The target is a YbaB/EbfC family nucleoid-associated protein from Nocardia, though the sequence here may be just one domain of it. The site of interest spans helices, strands and loops, and mixes nonpolar side chains with polar groups.

Target sequence: MSAEMDALVANATAKLEALEAALYGLKQVRGQHTTEDGVVTVEVDSDGALVGLTLSEGVTSMAPTDVSQLIIWACRQASEDAGAQRSKVVATLNESFAPTPHSANGTVGGGPDSA

Starting design, a 69-residue minibinder: SEEELERRFDREADRERPLFDSPEKAERVVSYYKEIFRAILRSDGSGFSKAEAFRALLRAFRRAIRRAR

Predicted complex (target, then binder):
């Protein structure tokens, strides 16, 4: 096996591991929002699915329809939070593949072009 | 369906009513959580599935039971 083939395999392996780590990170993303009073806390997964809901005892002072609207609004905020967390994961991956702002001596090419 | 999920909530509420200190408290808590559930089921574009909402509200309901005890 030539040294050139070994380098190709190592480079491909590293890229696959980075992509797998990013995919795992994206699946681990959670969005959360707690309303200002602390009455409603919502957690959603990366698909926007509701995975956690907590209602404090203070919720009973509110009309049920107001609580339901608050829950729905909180879910939207949590989904936006999850989107922000996903963007951070993507940005980190892009930084791993982005060219440096100046020529980096001794840096091995592990992330050529973006995409 | 929404009607099927509502019936499932009623069945779970019936199982939980005897755990309350009084029938009056039980009815207040059950009615309150059911109205929240109904309002969510009728909402458009909530961003989550009705089944997930059912499970989350049921957990919150069971937690409320423990606090009422």
């Amino acid at each position: 096996m030539s040294a050139e083939m070994d380098a190709l395999v190592a480079n491909a392996t590293a890229k696959l591991e980075a992509l797998e780590a990013a995919l795992y990170g994206l699946k681990q993303v959670r969005g959360q929002h707690t309303t200002e009073d602390g009455v409603v806390t919502v957690e959603v997964d990366s698909d926007g699915a509701l995975v956690g809901l907590t209602l404090s005892e203070g919720v009973t002072s509110m009309a049920p329809t107001d609580v339901s609207q608050l829950i729905i609004w909180a879910c939207r905020q949590a989904s936006e939070d999850a989107g922000a967390q996903r963007s951070k994961v993507v940005a980190t991956l892009n930084e791993s593949f982005a060219p440096t702002p100046h020529s980096a001596n001794g840096t091995v090419g592990g992330g050529p072009d973006s995409a | 369906s929404e009607e099927e999920l509502e019936r499932r909530f009623d069945r779970e509420a019936d199982r939980e009513r005897p755990l309350f200190d009084s029938p009056e408290k039980a009815e207040r808590v059950v009615s309150y959580y059911k109205e929240i559930f109904r309002a969510i089921l009728r909402s458009d574009g909530s961003g989550f599935s009705k089944a997930e909402a059912f499970r989350a509200l049921l957990r919150a309901f069971r937690r409320a039971i423990r606090r009422a005890r």

All the structures and binding effects here come from computation, and none has been measured. Each variant mutates the binder and is compared with the parent, the best design so far. The starting design has no reliable placement on the target, so we cannot say what its residues touch.

Q: E35F trades an acid for an aromatic ring in helix 2, and R67K swaps one positive side chain for another in helix 3. Is predicted binding tightened or loosened?

A: Loosened, by the look of it. The variant's placement is uncertain too, so no contacts explain the drop.

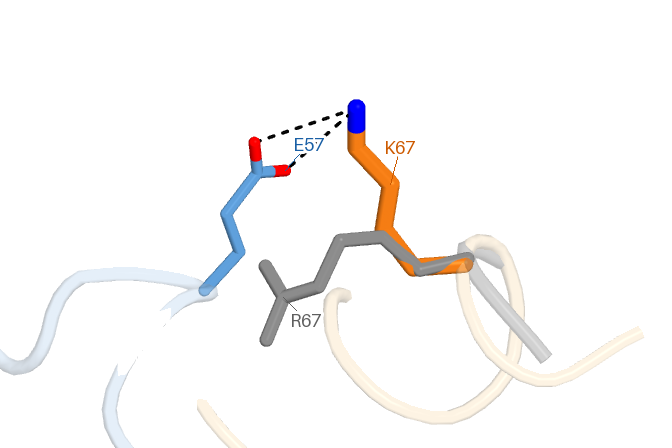
R67K near target Glu57, with the old binder laid onto the new pose, the old side chain gray, the new one orange and the target blue. The close-ups each come from a single predicted structure, whose polar contacts are dashed; some don't hold up in repeat predictions, and the text doesn't count them.

Q: I36Y enlarges a nonpolar residue in helix 2, while D44G removes a loop charge. Does this variant bind less well than the parent?

A: Yes, less well, the prediction says. Glycine might make the loop too flexible, but we have no dependable interface to test that idea against.

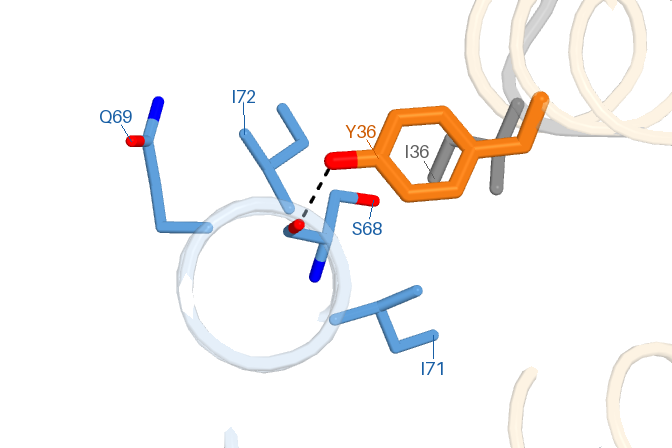
I36Y beside target Ser68, Gln69, Ile71 and Ile72, with the old binder overlaid on the new pose.

Q: Weaker or stronger: the binder with Y32R, adding a positive charge to helix 2, and R67M, removing one from helix 3?

A: Weaker, as modelled. Moving the charge yields no convincing binding mode.

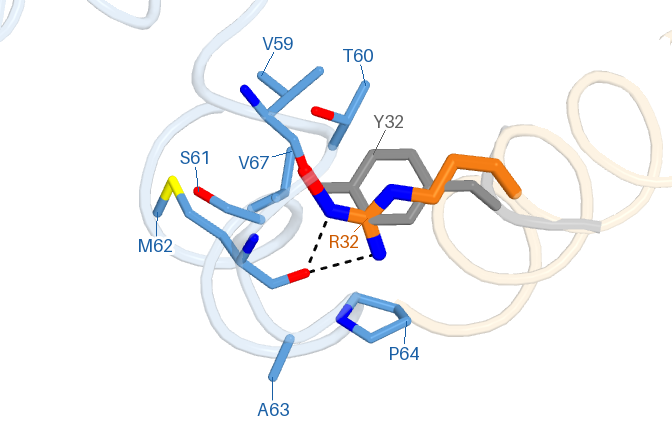
Y32R with the target stretch from Val59 to Pro64, plus Val67.

Q: We need a binder at least as good as the parent. F48W enlarges a loop aromatic, and L57R replaces a helix 3 leucine with a charged residue. Does this variant clear the bar?

A: No, it is predicted to fall short. Arginine often substitutes poorly for leucine, but with the complex still undefined, either mutation could be responsible.

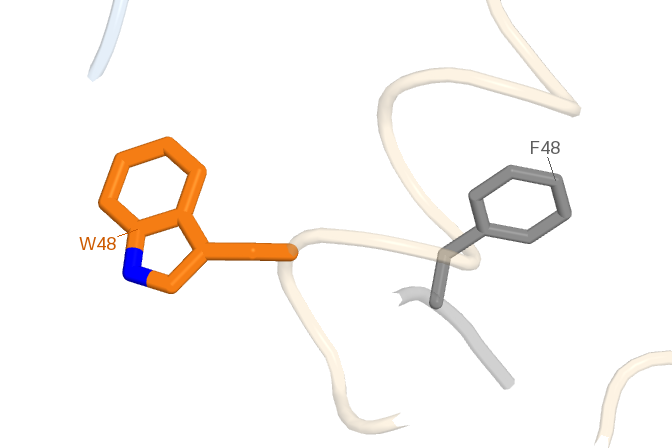
F48W, with the old binder overlaid on the new pose and no target residue near enough to draw.

Q: Should E35R, a charge reversal in helix 2, go into affinity maturation with S46N, a polar swap in the loop?

A: No; the pair seems to undermine predicted binding, and there are no trustworthy contacts to tell us why.

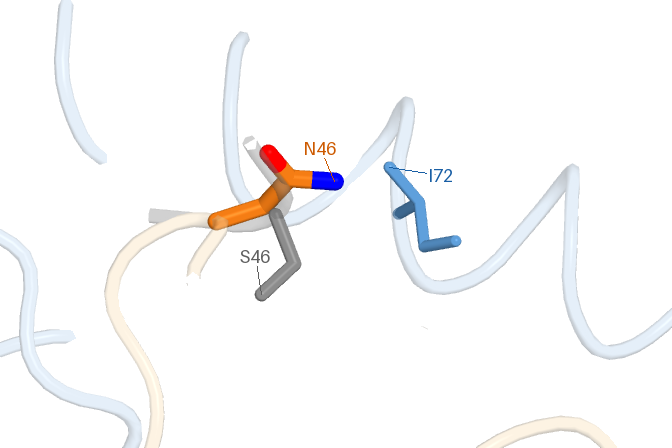
S46N near target Ile72.

Q: In helix 2, Y32F removes a hydroxyl and Y33D replaces a ring with a short acid. Is binding tightened or loosened?

A: Loosened, according to the model. Aspartate is a poor helix former, which may matter, though the binder's position remains unresolved.

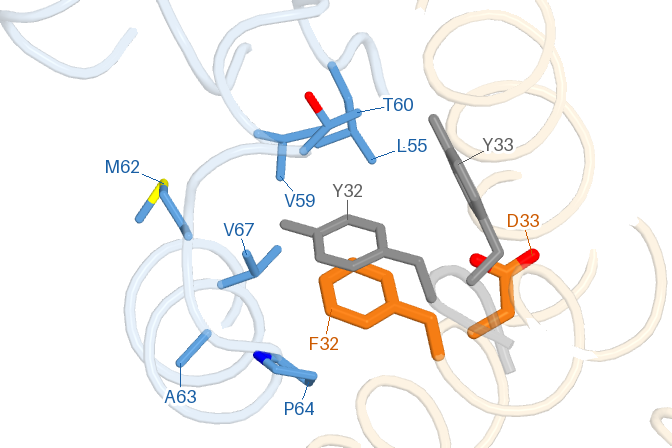
Y32F and Y33D with target residues including Leu55, Val59 and Pro64.

Q: E35D shortens an acid in helix 2, and E52M makes one in helix 3 nonpolar. Does this variant bind less well than the parent?

A: Yes, its computed binding is poorer. The structure is too uncertain to supply a reason.

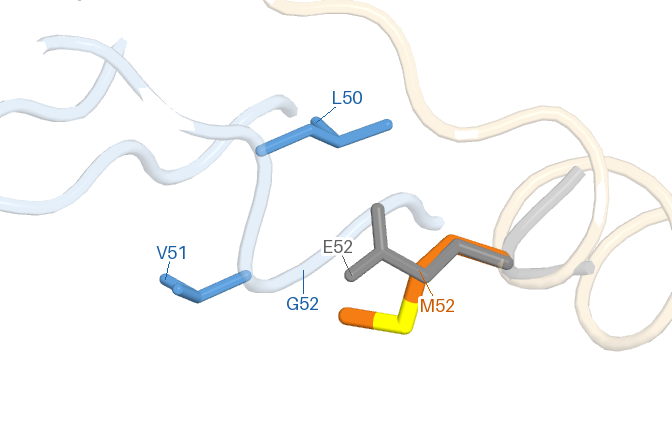
E52M near target Leu50, Val51 and Gly52, with the old binder overlaid on the new pose.

Q: Weaker or stronger: the binder with Y32H, a smaller, more polar ring in helix 2, and F48G, which strips a ring from the loop?

A: Weaker, by prediction. No clear binding mode appears, and we cannot separate the two effects.

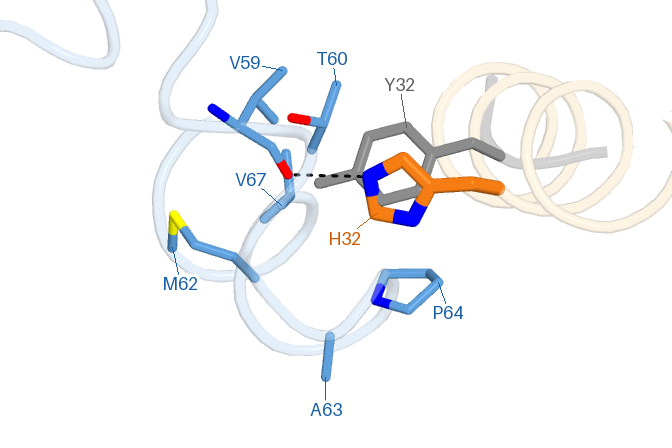
Y32H with target residues including Val59, Thr60, Met62 and Pro64.

Q: I36Q makes a helix 2 position polar, and D44E lengthens a loop acid. Is this variant at least as good as the parent?

A: No, it falls short in the model, again without interpretable contacts. The starting design is still the parent.

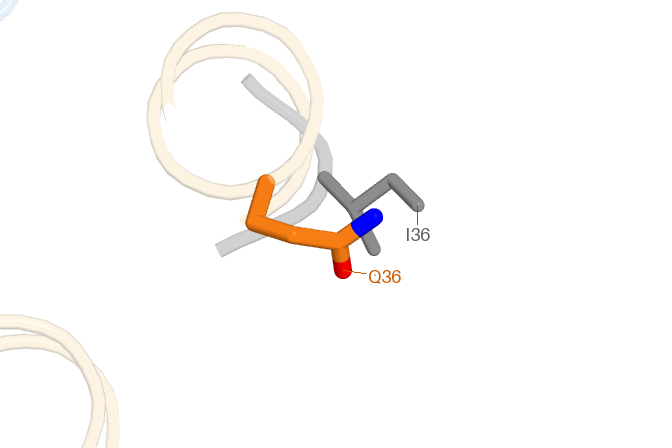
I36Q, with the old binder overlaid on the new pose and no target residue within drawing range.

Q: Should Y32H go into affinity maturation alongside L57F, which turns the helix 3 leucine into an aromatic?

A: Yes; together they seem to boost predicted binding, and this variant becomes the parent. We now have a credible interface. Binder His32 hydrogen-bonds to the backbone of target Val59 and Met62 and rests against Thr60 and Pro64, while binder Phe57 lies on target Leu53.

Histidine can donate and accept hydrogen bonds, which plausibly suits exposed backbone, and phenylalanine offers leucine a broad nonpolar face. Notice that Y32H did not suffice when paired with F48G. The gain may need Phe57, the retained Phe48, or both.

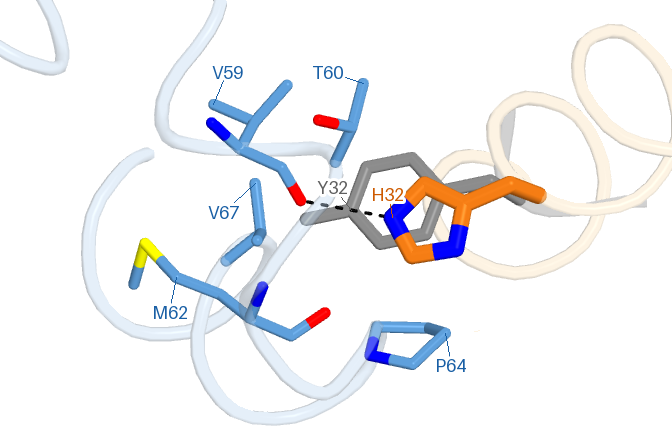
Y32H beside target Val59, Thr60, Met62, Pro64 and Val67.

Q: A39Q and A60M enlarge two alanines. Ala39 in helix 2 touches target Thr65, and Ala60 in helix 3 sits against target Leu53 and Leu55. Is binding tightened or loosened?

A: Loosened, the model suggests, and the placement becomes doubtful again. Alanine lets a helix approach closely, so a longer side chain at either position may hold the surfaces apart.

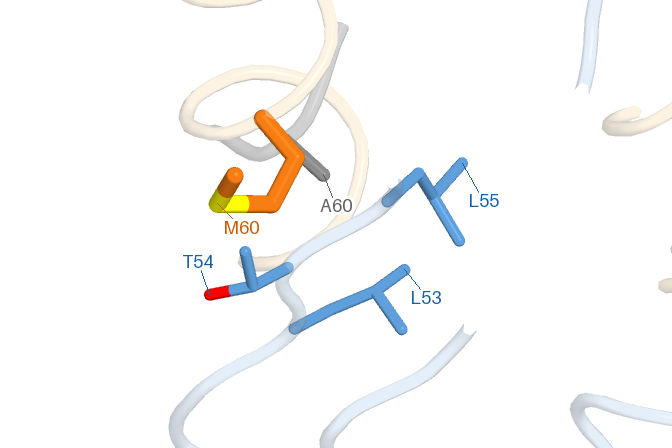
A60M beside target Leu53, Thr54 and Leu55.

Q: Take I36G with S43E. Ile36 in helix 2 contacts target Pro64 and Val67, and Ser43 in the loop touches target Ile72. Does the variant bind less well than the parent?

A: Yes, far less well by prediction, with no dependable interface left. Glycine removes nonpolar packing and tends to destabilize helices, while glutamate brings a charge toward an isoleucine. Either could account for the loss.

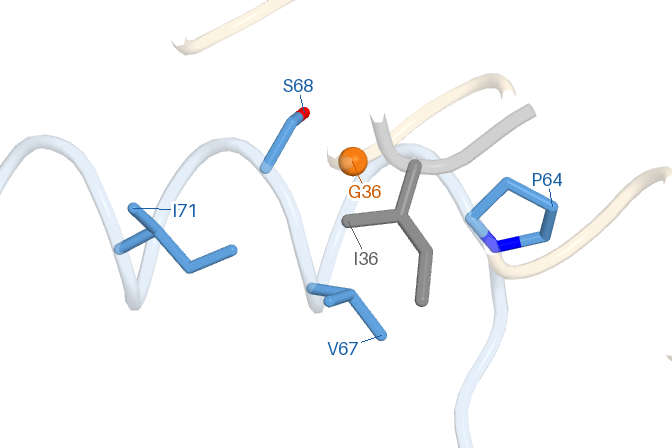
I36G beside target Pro64, Val67, Ser68 and Ile71.

Q: E35F and R67K return on this parent, where Glu35 leans on target Pro64 and Arg67 hydrogen-bonds to the backbone of target Leu55. Weaker or stronger?

A: Much weaker, as computed, and the binder loses its defined position. Lysine may not reproduce arginine's reach and hydrogen-bond geometry, but the mutations come together both times, so the phenylalanine could equally be at fault.

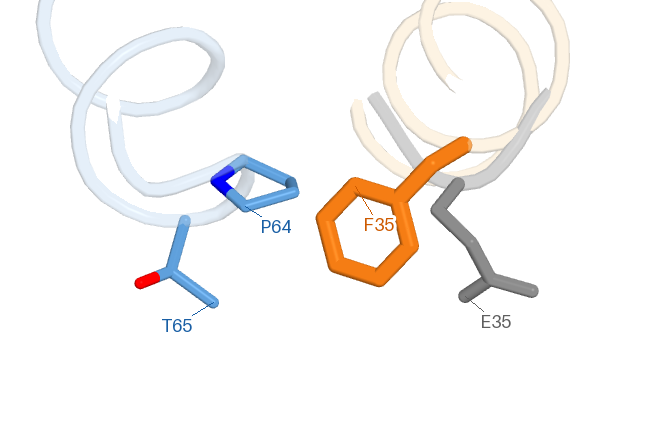
E35F beside target Pro64 and Thr65.

Q: H32I replaces the histidine bonded to the backbone of target Val59 and Met62, and I36V trims the isoleucine on target Pro64 and Val67. Does this variant clear the bar the parent sets?

A: No, it is predicted to fall far short, and its docking is unclear. An isoleucine side chain cannot form hydrogen bonds, and valine fills less space, so helix 2 may lose polar and nonpolar support at once.

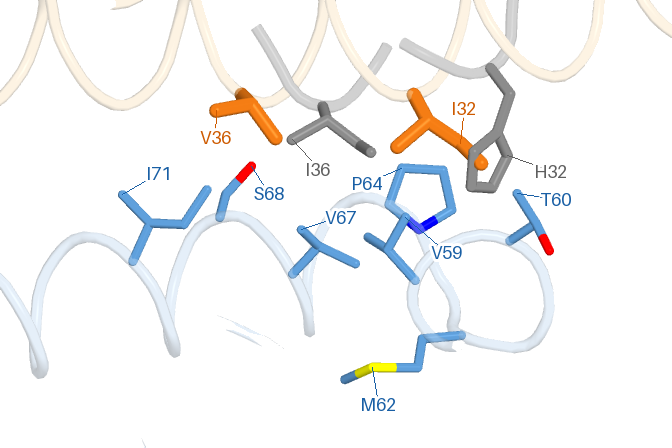
H32I and I36V with target residues including Val59, Met62, Pro64 and Val67.

Q: Consider Y33P with R67Y. Tyr33 lies against target Leu55 and Val59, and Arg67 bonds to that leucine's backbone. Should the pair go into affinity maturation?

A: No; it seems to undermine predicted binding severely, leaving no believable arrangement on the target. Proline probably distorts helix 2, and tyrosine may be unable to replace the arginine's bond.

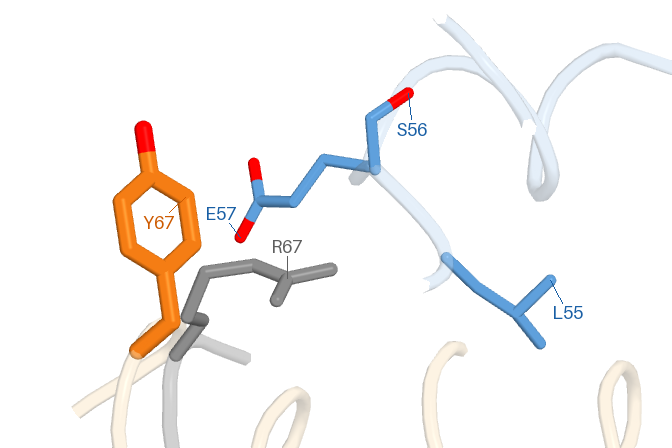
R67Y beside target Leu55, Ser56 and Glu57.

Q: G45I and A53Y both add bulk. Gly45 in the loop makes a backbone hydrogen bond to target Arg76, and Ala53 in helix 3 only grazes target Leu50. Is binding tightened or loosened?

A: Tightened, by the look of the prediction, and both mutations carry forward. Ile45 meets target Ile72 in place of that hydrogen bond, and Tyr53 covers target Leu50 and Cys75. The likely benefit is more buried nonpolar surface, though we cannot apportion it between the two.

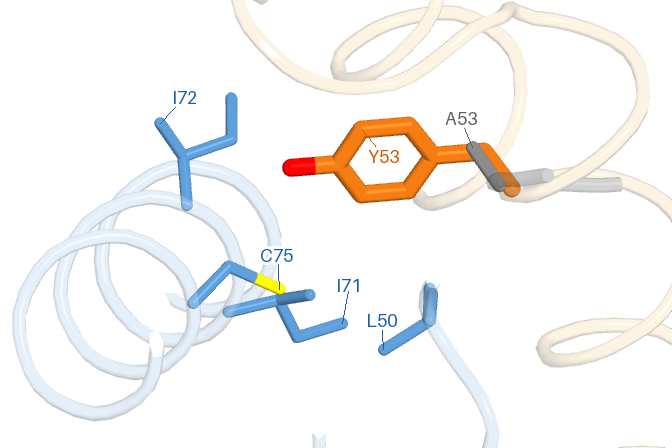
A53Y beside target Leu50, Ile71, Ile72 and Cys75.

Q: I45D and S46I shift the loop's isoleucine along by one and leave an acid behind. Ile45 currently contacts target Ile72, while Ser46 has no consistent partner. Does this variant bind less well than the parent?

A: No, it is expected to bind better, and it becomes the parent. Ile46 takes over the contact with target Ile72, and Asp45 just brushes target Ile72 and Arg76. Binder Phe57 also gains a contact with target Ile71. Position 46 may present the isoleucine at a better angle. Attraction between aspartate and arginine is conceivable, but so faint a contact is thin evidence.

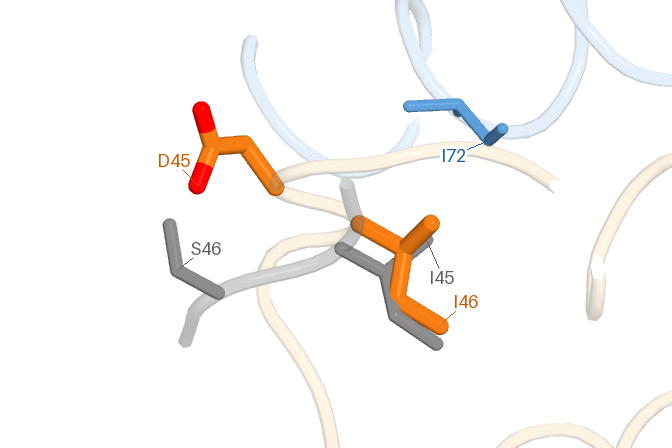
I45D and S46I beside target Ile72.

Q: Weaker or stronger: the binder with A39E and E52R? Ala39 touches target Thr65, and Glu52 in helix 3 hydrogen-bonds to the backbone of target Leu50.

A: Far weaker in the model, so the parent stays. Glu39 still touches target Thr65, but Arg52 rests on target Ala49 without the backbone bond. Elsewhere, binder Ser43 loses its hydrogen bond to target Gln69, and binder Phe48 loses contact with target Val44 and Ala49. Arginine's side chain cannot accept a hydrogen bond as glutamate's does, which may unsettle the neighbouring loop, although crowding at position 39 could also contribute.

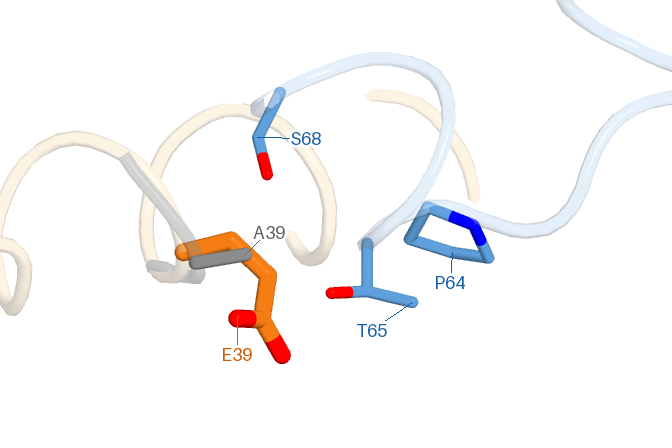
A39E beside target Pro64, Thr65 and Ser68.

The best design overall carries Y32H, G45D, S46I, A53Y and L57F. It is predicted to bind far better than the start, through a confidently modelled interface.

Final sequence: SEEELERRFDREADRERPLFDSPEKAERVVSHYKEIFRAILRSDDIGFSKAEYFRAFLRAFRRAIRRAR

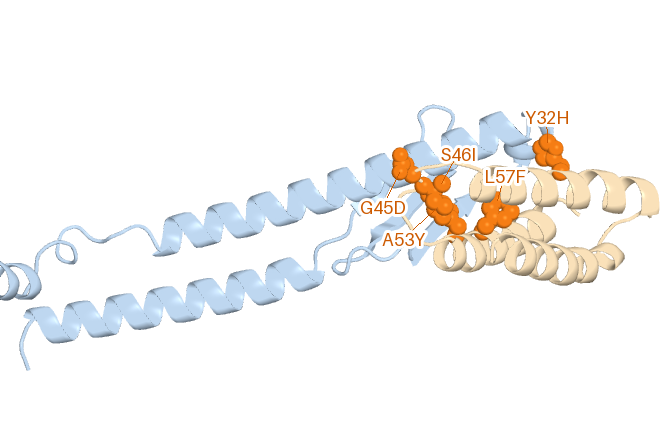
The whole final complex, with the target pale blue, the binder pale orange and side chains that differ from the start as orange spheres.

So what does this target want? The predictions favor a broad nonpolar face assembled from two helices and their connecting loop. In helix 2, Tyr33 meets target Val59, Ile36 covers target Pro64 and Val67, and Ile40 meets target Ser68 and Ile71, with Glu35 also leaning on the proline. In the loop, Ile46 covers target Ile72, and Phe48 reaches target Val44, Ala49, Leu50 and Cys75. Helix 3 adds aromatic rings: Tyr53 on target Leu50 and Cys75, and Phe57 on target Leu53, Leu55 and Ile71.

They also favor polar side chains that hydrogen-bond to the target's backbone: binder His32 to Val59 and Met62, binder Glu52 to Leu50, and binder Arg67 to Leu55. Binder Ser43 adds a bond to target Gln69.

Because the mutations come in pairs, warnings about single positions are inferences. Still, the predictions argue against enlarging the binder's Ala39 or Ala60, shrinking Ile36 or Phe48, putting proline or glycine into helix 2, and replacing the side chains that bond to the target's backbone.